# Mutating a nanobody against a DUF7344 protein

The target is a DUF7344 domain-containing protein from Halobacteriales: MVESNTRSPQDHPADSTRAPGDEVFSVLADRQRRQILRYLHGSDPPEGIESIADAIEDRHDAPPRRELRIALHHKHLPKLDAAGLVEYAAGDSRVVDADGIESVESHLDTAEDLGGF

The starting binder is a nanobody: QVKLQESGGGLVQPGGSLRLSCASSVPISSFDFMGWYRQAPGKQRELVAGITSGGFILYADSVKGRFTISRDDAKNTVFLQMNSLTTEDTAVYYCNADVDTDYGLTQYWGQGTQVTVSS

The predicted pose of the binder on its target:
């Protein structure tokens, strides 16, 4: 069994030679990822995956708790980490930093995220 | 002793297809999650696709519409059908299975199978 997770912070360059709008737009296109970001923006890391799940599972369209935890761990939190919006320590299932969310703060207040109507 | 064995990797031309298999030494109904990660040279390991015992399916955004994950409980096997392959899909593909216990997630990993998309 190989458990080498060599994830590195230096994979998040501050250089604007990438097309950051496309990457950030892809991250923000998912309603659940926007809800996760809104929760983390108002919280103080470290935040465990169970606390994040608690915060978003009571939404009308949330998947069942077990499936929500699986999606957070395998898809959503790693994608937010890769975009530089959070630091997700996958080995501990915790977000350890969320200061990067400030860069997308204005996109988190849309009426669509407040239930659509 | 849980063992996961990948197969089906290989060399394929762009636009081609491959089907990966992950055989488990124990019933796959005993896992909460099974799926595929991949790691390209110089890149972080990333989720490709996953499926739960209840039929919930996850895909990475980059593979939606091209890859299909499925499971066959009778064969203790999870499959990944990969269509419309591009050179960006070149990576080692790892089978992963999780058990959610009172102590957290216990993960099992296969040894990996190489997929190379090249003309």
């Amino acid at each position: 069994m190989v458990e080498s997770n060599t994830r590195s912070p230096q994979d998040h360059p501050a250089d604007s030679t990438r097309a950051p709008g496309d990457e950030v737009f892809s991250v923000l296109a998912d309603r659940q990822r926007r809800q996760i970001l809104r929760y983390l923006h108002g919280s103080d890391p470290p935040e465990g995956i169970e606390s994040i799940a608690d915060a978003i599972e009571d939404r009308h369209d949330a998947p069942p708790r077990r499936e929500l935890r699986i999606a957070l761990h395998h898809k959503h939190l790693p994608k937010l980490d890769a975009a530089g919006l959070v630091e997700y320590a996958a080995g501990d299932s915790r977000v350890v930093d969320a200061d990067g969310i400030e860069s997308v703060e204005s996109h988190l207040d849309t009426a669509e995220d407040l239930g659509g109507f | 002793q849980v063992k996961l064995q990948e197969s089906g990797g290989g060399l394929v031309q762009p636009g081609g297809s491959l089907r990966l298999s992950c055989a488990s030494s124990v019933p796959i109904s005993s896992f909460d999650f099974m799926g595929w990660y991949r790691q390209a040279p110089g890149k972080q390991r990333e989720l490709v696709a996953g499926i739960t015992s209840g039929g919930f399916i996850l895909y990475a955004d980059s593979v939606k519409g091209r890859f299909t994950i499925s499971r066959d409980d009778a064969k203790n096997t999870v499959f990944l059908q990969m269509n419309s392959l591009t050179t960006e899909d070149t990576a080692v593909y790892y089978c992963n299975a999780d058990v959610d216990t009172d102590y957290g997630l216990t993960q099992y990993w296969g040894q990996g199978t190489q997929v190379t998309v090249s003309s």

The site is mostly helical. Target I70 and H74 sit at its center, against nanobody F33, while the framework's Y37 hydrogen-bonds to H74. Around them lie target E67, H73 and the positively charged R66, R69 and K75, which form salt bridges with nanobody D32, D100 and D61, respectively.

All structures and binding effects here come from computation, not measurement. Each variant is compared with the baseline, the best design up to that point, and mutations are always in the nanobody. Numbering runs sequentially along each chain rather than following an antibody scheme.

1. What do L58→Q, Y59→K and N96→R do to the starting design? In CDR2, L58 rests on target I70 and A71, and Y59 makes a backbone hydrogen bond to K75. In CDR3, N96 grazes target H74. The variant scores below the start and is dropped. It has no reliable bound pose, though putting polar glutamine against a hydrophobic patch is one plausible cost.

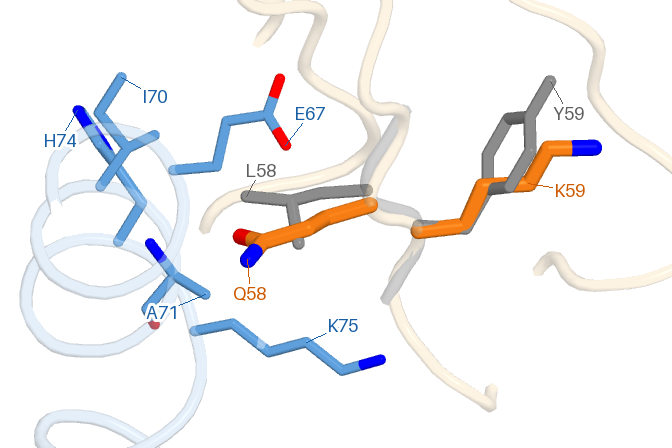
L58→Q and Y59→K overlaid on the earlier pose near target I70, A71 and K75, with old side chains gray, new ones orange and target residues blue. Each close-up shows one of several predicted models, with close polar atoms joined by dashes; the text counts only contacts that most of the models share.

2. How about T52→S with L105→I? T52 in CDR2 lies against target I70, and L105 in CDR3 against target H73. This pair is predicted to bind better and becomes the baseline. S52 only brushes I70 and I105 stays on H73, but the pose shifts, bringing nanobody F56 onto target I70 and L58 onto target K75. The gain may come from that resettling.

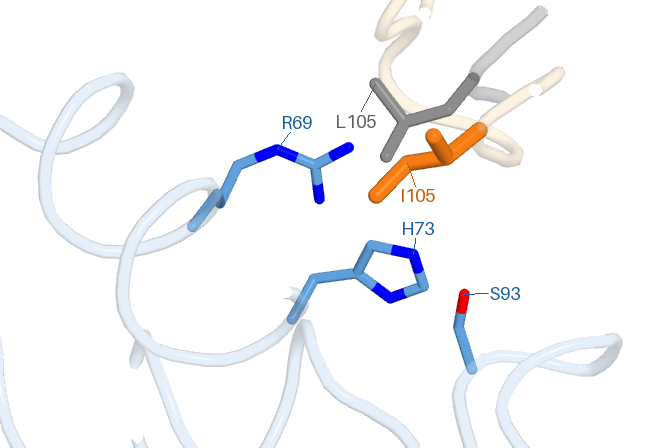
L105→I beside target R69, H73 and S93.

3. What happens with D32→W, F56→H and L58→Q? D32 in CDR1 pairs with target R66, F56 covers target E67 and I70, and L58 spans target I70, A71 and K75. The modelled interaction gets much weaker, and no convincing pose emerges. Removing a salt bridge while making both CDR2 contacts more polar probably takes away too much.

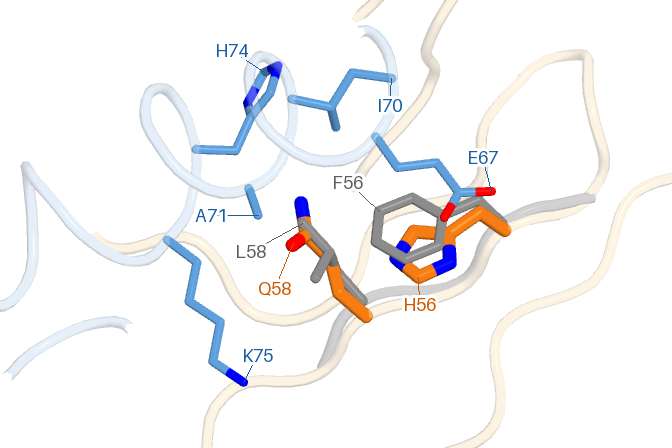
L58→Q and F56→H overlaid on the earlier pose, near target E67, I70, A71 and K75.

4. How do L58→I and I105→D fare? L58 contacts target I70, A71 and K75, while I105 leans on target H73. Predicted binding is worse. I58 only skims the helix, D105 finds no lasting partner, and F56 loses target I70. Isoleucine's earlier branch may fit poorly at 58, and aspartate offers little hydrophobic surface at 105.

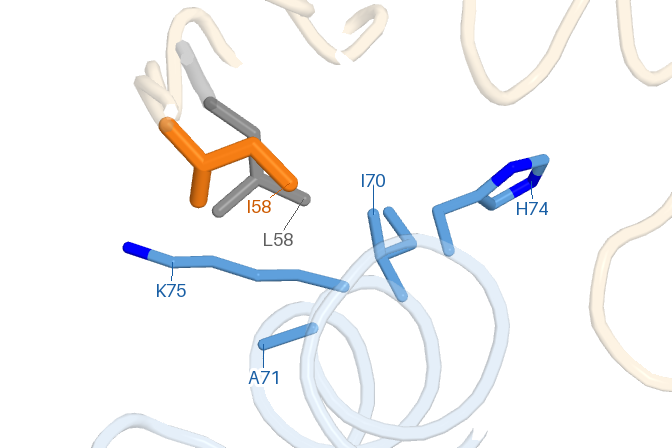
L58→I beside target I70, A71, H74 and K75.

5. What comes of T101→R and Q107→L in CDR3? T101 has no stable contact, and Q107 lightly touches target H73 and H74. The variant scores about level with the baseline, which stays. R101 also lacks a partner and L107 merely grazes H73, so the interface seems to gain or lose little.

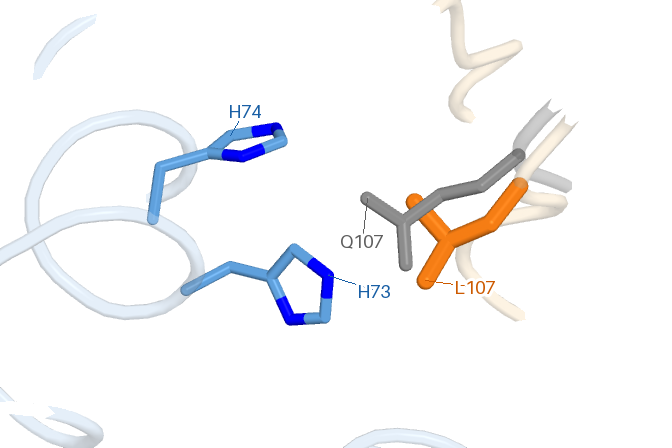
Q107→L next to target H73 and H74.

6. Where do L58→S, Y59→R and D100→N lead? L58 sits on target I70, A71 and K75, Y59 has its backbone bond to K75, and D100 in CDR3 pairs with target R69. The result scores far below the baseline, without a dependable pose. Likely costs are the loss of leucine's bulk and of the charge facing R69.

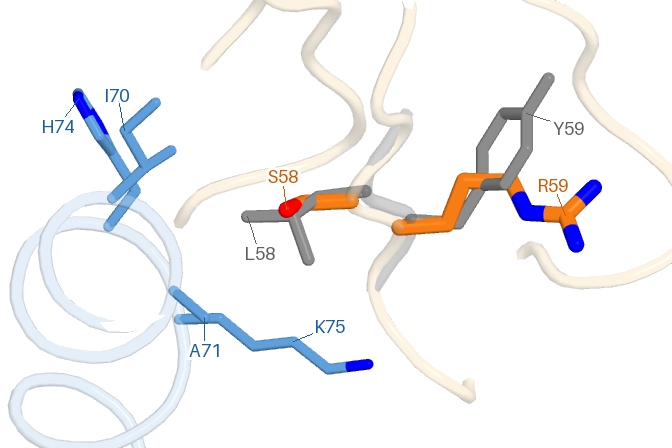
L58→S and Y59→R overlaid on the earlier pose, near target I70, A71 and K75.

7. What about F56→R, L58→I, T101→S and I105→L? F56 and L58 together cover target E67, I70, A71 and K75, I105 meets target H73, and T101 has no regular partner. This combination is predicted to bind far worse and cannot be placed reliably. Since leucine at 105 was tolerated in the starting design, the CDR2 mutations are likelier culprits.

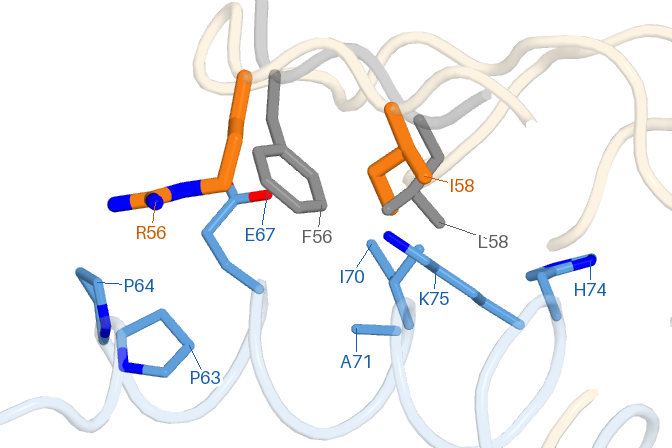
L58→I and F56→R with target E67, I70, A71 and K75.

8. What follows from G54→R, Y103→N and Q107→D? Neither G54 in CDR2 nor Y103 in CDR3 holds a contact, and Q107 just brushes target H73 and H74. The modelled interaction gets much stronger, and all three mutations carry forward. D107 sits against H73 and hydrogen-bonds to it, R54 lies along target R66 despite their like charges, and nanobody D100 and I105 settle against target R69. A carboxylate is a natural partner for histidine, which may explain part of the gain, but no mutation is tested alone.

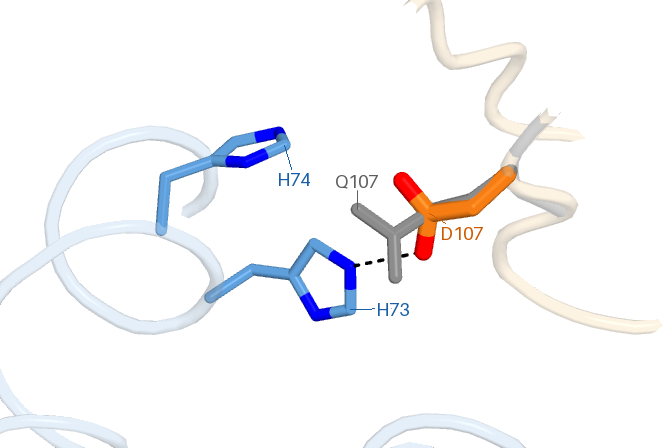
Q107→D beside target H73 and H74, with the old binder overlaid on the new pose.

9. How does the design respond to R54→S, F56→W and D107→L? R54 touches target R66, F56 covers target E67 and I70, and D107 bonds to target H73. It scores far below the baseline. S54 hydrogen-bonds to E67 and W56 adds target A71, but L107 makes only glancing contacts, L58 loses I70 and I105 loses target R69. The missing H73 bond and disturbed packing probably outweigh the additions.

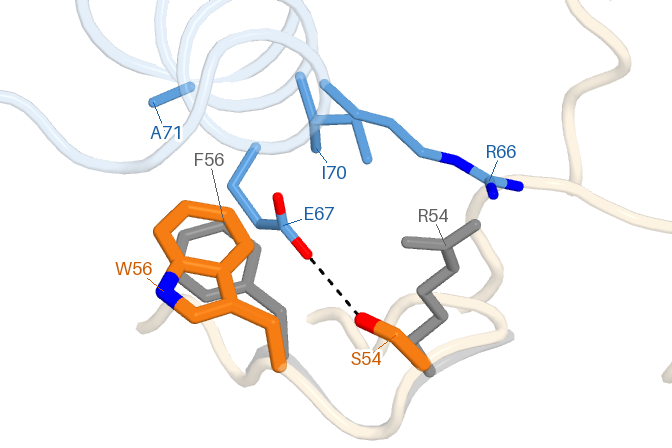
F56→W and R54→S among target R66, E67, I70 and A71.

10. What is the effect of S52→L, R54→G, F56→K and D98→M? S52 grazes target I70, R54 meets target R66, F56 rests on target E67 and I70, and D98 in CDR3 hydrogen-bonds to target H74. Predicted binding is far worse. L52 contacts E67 and I70, and M98 contacts I70 and H74, but G54 loses R66 and K56 trades I70 for a salt bridge with E67. Nanobody L58 also leaves I70, while Y59 and D61 lose their bonds to target K75. The new charge pair apparently cannot make up for these losses.

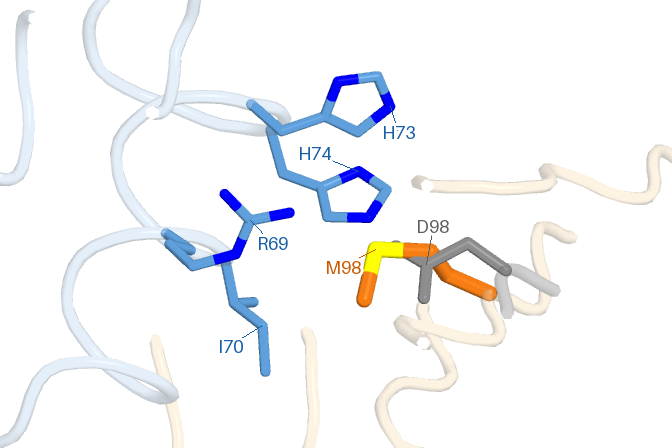
D98→M near target R69, I70, H73 and H74.

11. And S52→A with D98→K? S52 has only a light touch on target I70, while D98 sits against target H74 and bonds to it. The modelled interaction weakens sharply, leaving no trustworthy pose. Charge reversal at 98 is the likelier cause, as it brings lysine toward an already basic surface.

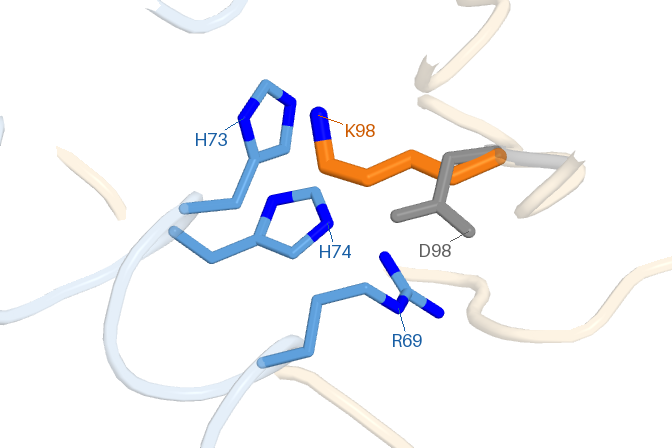
D98→K overlaid on the earlier pose, near target R69, H73 and H74.

12. What do F56→Y, D98→M, T101→R and G104→R add up to? F56 lies on target E67 and I70, D98 bonds to target H74, and the other two have no stable contacts. The variant scores above the baseline and replaces it. Y56 keeps both partners, M98 rests on I70 and H74, R104 grazes target R69, and R101 stays free. As in variant 10, L58 leaves I70 and the Y59 and D61 bonds to target K75 disappear, so those losses alone seem affordable. Methionine's flexible, hydrophobic chain may compensate, this time with R54 and a ring at 56 in place.

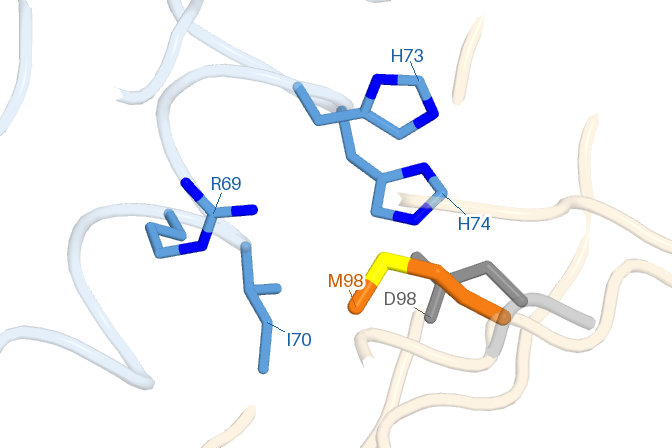
D98→M with target R69, I70, H73 and H74.

13. How do F33→L, D100→S and I105→L compare? F33 in CDR1 covers target I70 and H74, D100 pairs with target R69, and I105 touches target H73. Together they are predicted to bind much worse. With no credible pose the cause is uncertain, but losing the central aromatic ring could loosen the whole interface.

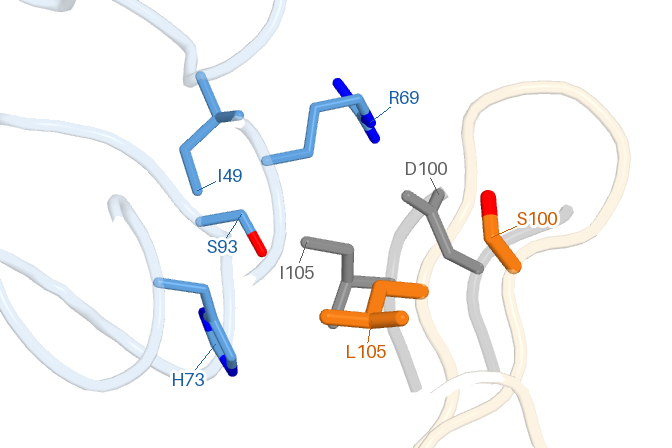
I105→L and D100→S overlaid on the earlier pose, near target I49, R69 and H73.

14. What changes with Y56→W and D102→G? Y56 lies against target E67 and I70, while D102 in CDR3 has no lasting partner. The modelled interaction gets weaker. W56 keeps both contacts and G102 gains a backbone hydrogen bond to target R69, so the contacts do not explain the drop.

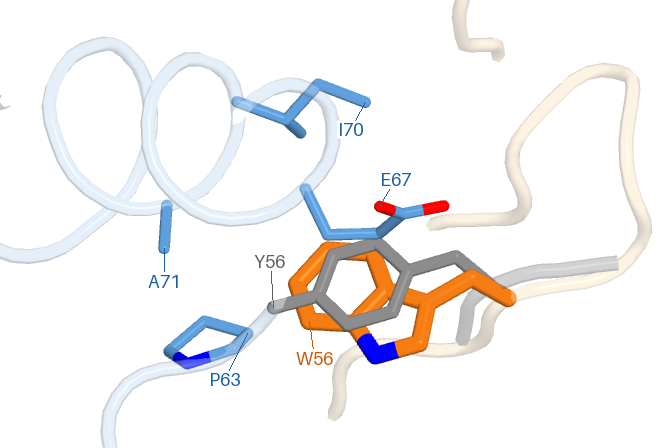
Y56→W near target E67, I70 and A71, with the old binder overlaid on the new pose.

15. What if N96→R is paired with I105→S? N96 skims target H74, and I105 rests on target H73. This variant falls far below the baseline, and its placement is unresolved. Arginine may crowd the space near H74, or serine may be too small and polar to cover H73.

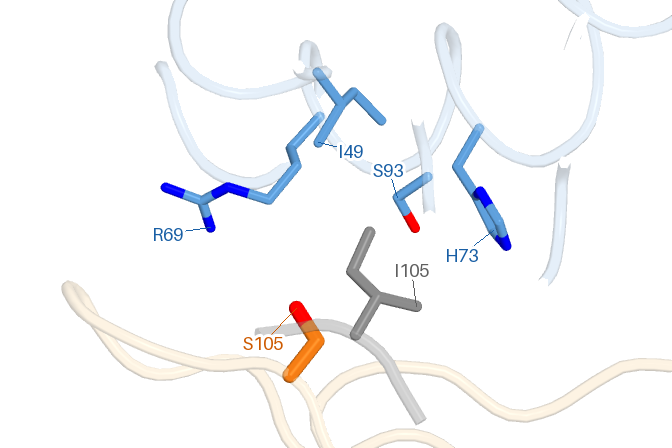
I105→S with target I49, R69, H73 and S93.

16. How does an aromatic set of R54→Y, Y56→F, L58→Y and D100→Y do? R54 meets target R66, Y56 covers target E67 and I70, L58 touches target K75, and D100 pairs with target R69. It is predicted to bind worse. In a shifted pose, Y54 hydrogen-bonds to the backbone of R66 and E67, Y100 bonds to target E50, and I105 gains target I49 and R69. F56 and Y58 keep their predecessors' partners. Apart from the lost salt bridge, the contacts offer little explanation.

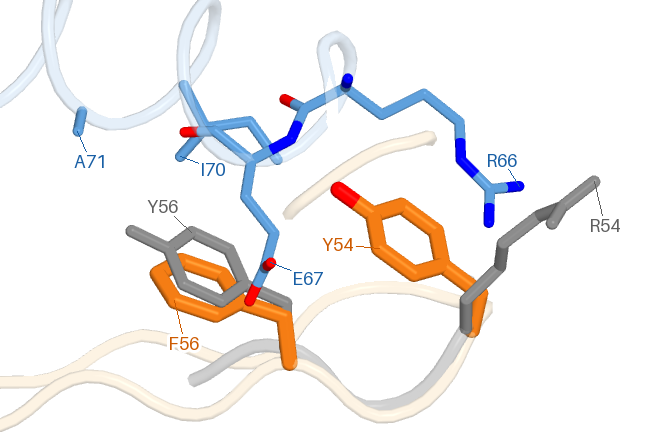
R54→Y and Y56→F beside target R66, E67, I70 and A71.

17. What about Y56→F with D100→T? Y56 sits on target E67 and I70, and D100 forms the salt bridge to target R69. Predicted binding is essentially unchanged, so the baseline stays. F56 holds the same contacts, T100, M98 and I105 all lie against R69, and I105 also reaches target I49. The tyrosine hydroxyl looks dispensable, and packing may stand in for the salt bridge.

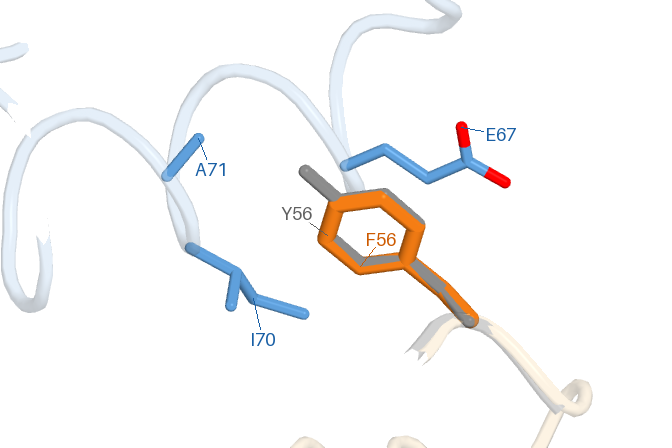
Y56→F next to target E67, I70 and A71.

18. Where do F33→H, N103→S and I105→P leave the design? F33 covers target I70 and H74, N103 now hydrogen-bonds to target E50, and I105 contacts target H73. The modelled interaction gets far weaker. All three replacements keep their partners, but Y56 slips off I70 and D107 no longer rests against H73, while other contacts form with target P63, A71 and K75. A more polar ring at 33 or a proline constraining CDR3 could be responsible.

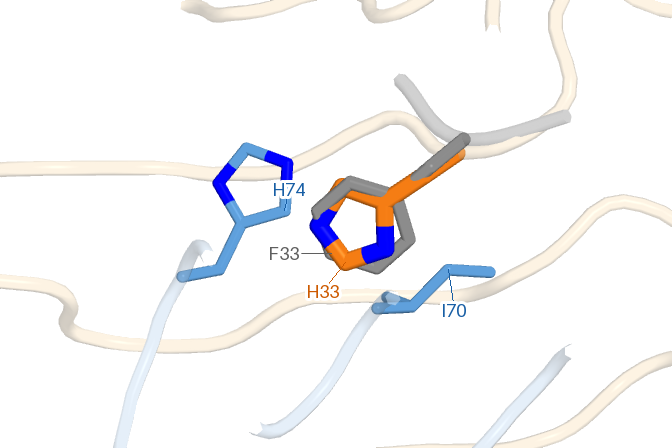
F33→H against target I70 and H74.

The best design is variant 12, which has a confidently modelled interface and is predicted to bind far better than the start. It carries T52→S, G54→R, F56→Y, D98→M, T101→R, Y103→N, G104→R, L105→I and Q107→D.

Its sequence is: QVKLQESGGGLVQPGGSLRLSCASSVPISSFDFMGWYRQAPGKQRELVAGISSRGYILYADSVKGRFTISRDDAKNTVFLQMNSLTTEDTAVYYCNAMVDRDNRITDYWGQGTQVTVSS

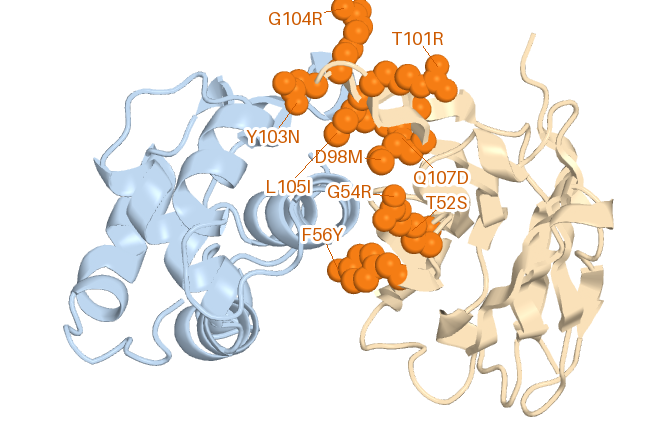
The final complex, with the target pale blue, the nanobody pale orange and side chains that differ from the start shown as orange spheres.

For this target, the predictions favor hydrophobic cover over I70 and H74. The nanobody supplies it with phenylalanine at 33, phenylalanine or tyrosine at 56 and methionine at 98, supported by framework Y37 and L47. Leucine at 58 rests on target K75, and isoleucine at 105 on target H73.

Around that core, the favored design has aspartate at 107 bonding to target H73, asparagine at 103 bonding to target E50, and arginine at 54 alongside target R66. Position 100 appears able to meet target R69 with either aspartate's charge or threonine's packing.

The predictions disfavor variants that replace F33 or L58, put histidine, tryptophan or a positive charge at 56, bring a positive charge to 96 or 98, or place a polar residue or proline at 105. Because these mutations all came in combinations, they are patterns rather than isolated effects. Extra contacts alone are a poor guide, since several variants gain them and still score below the baseline.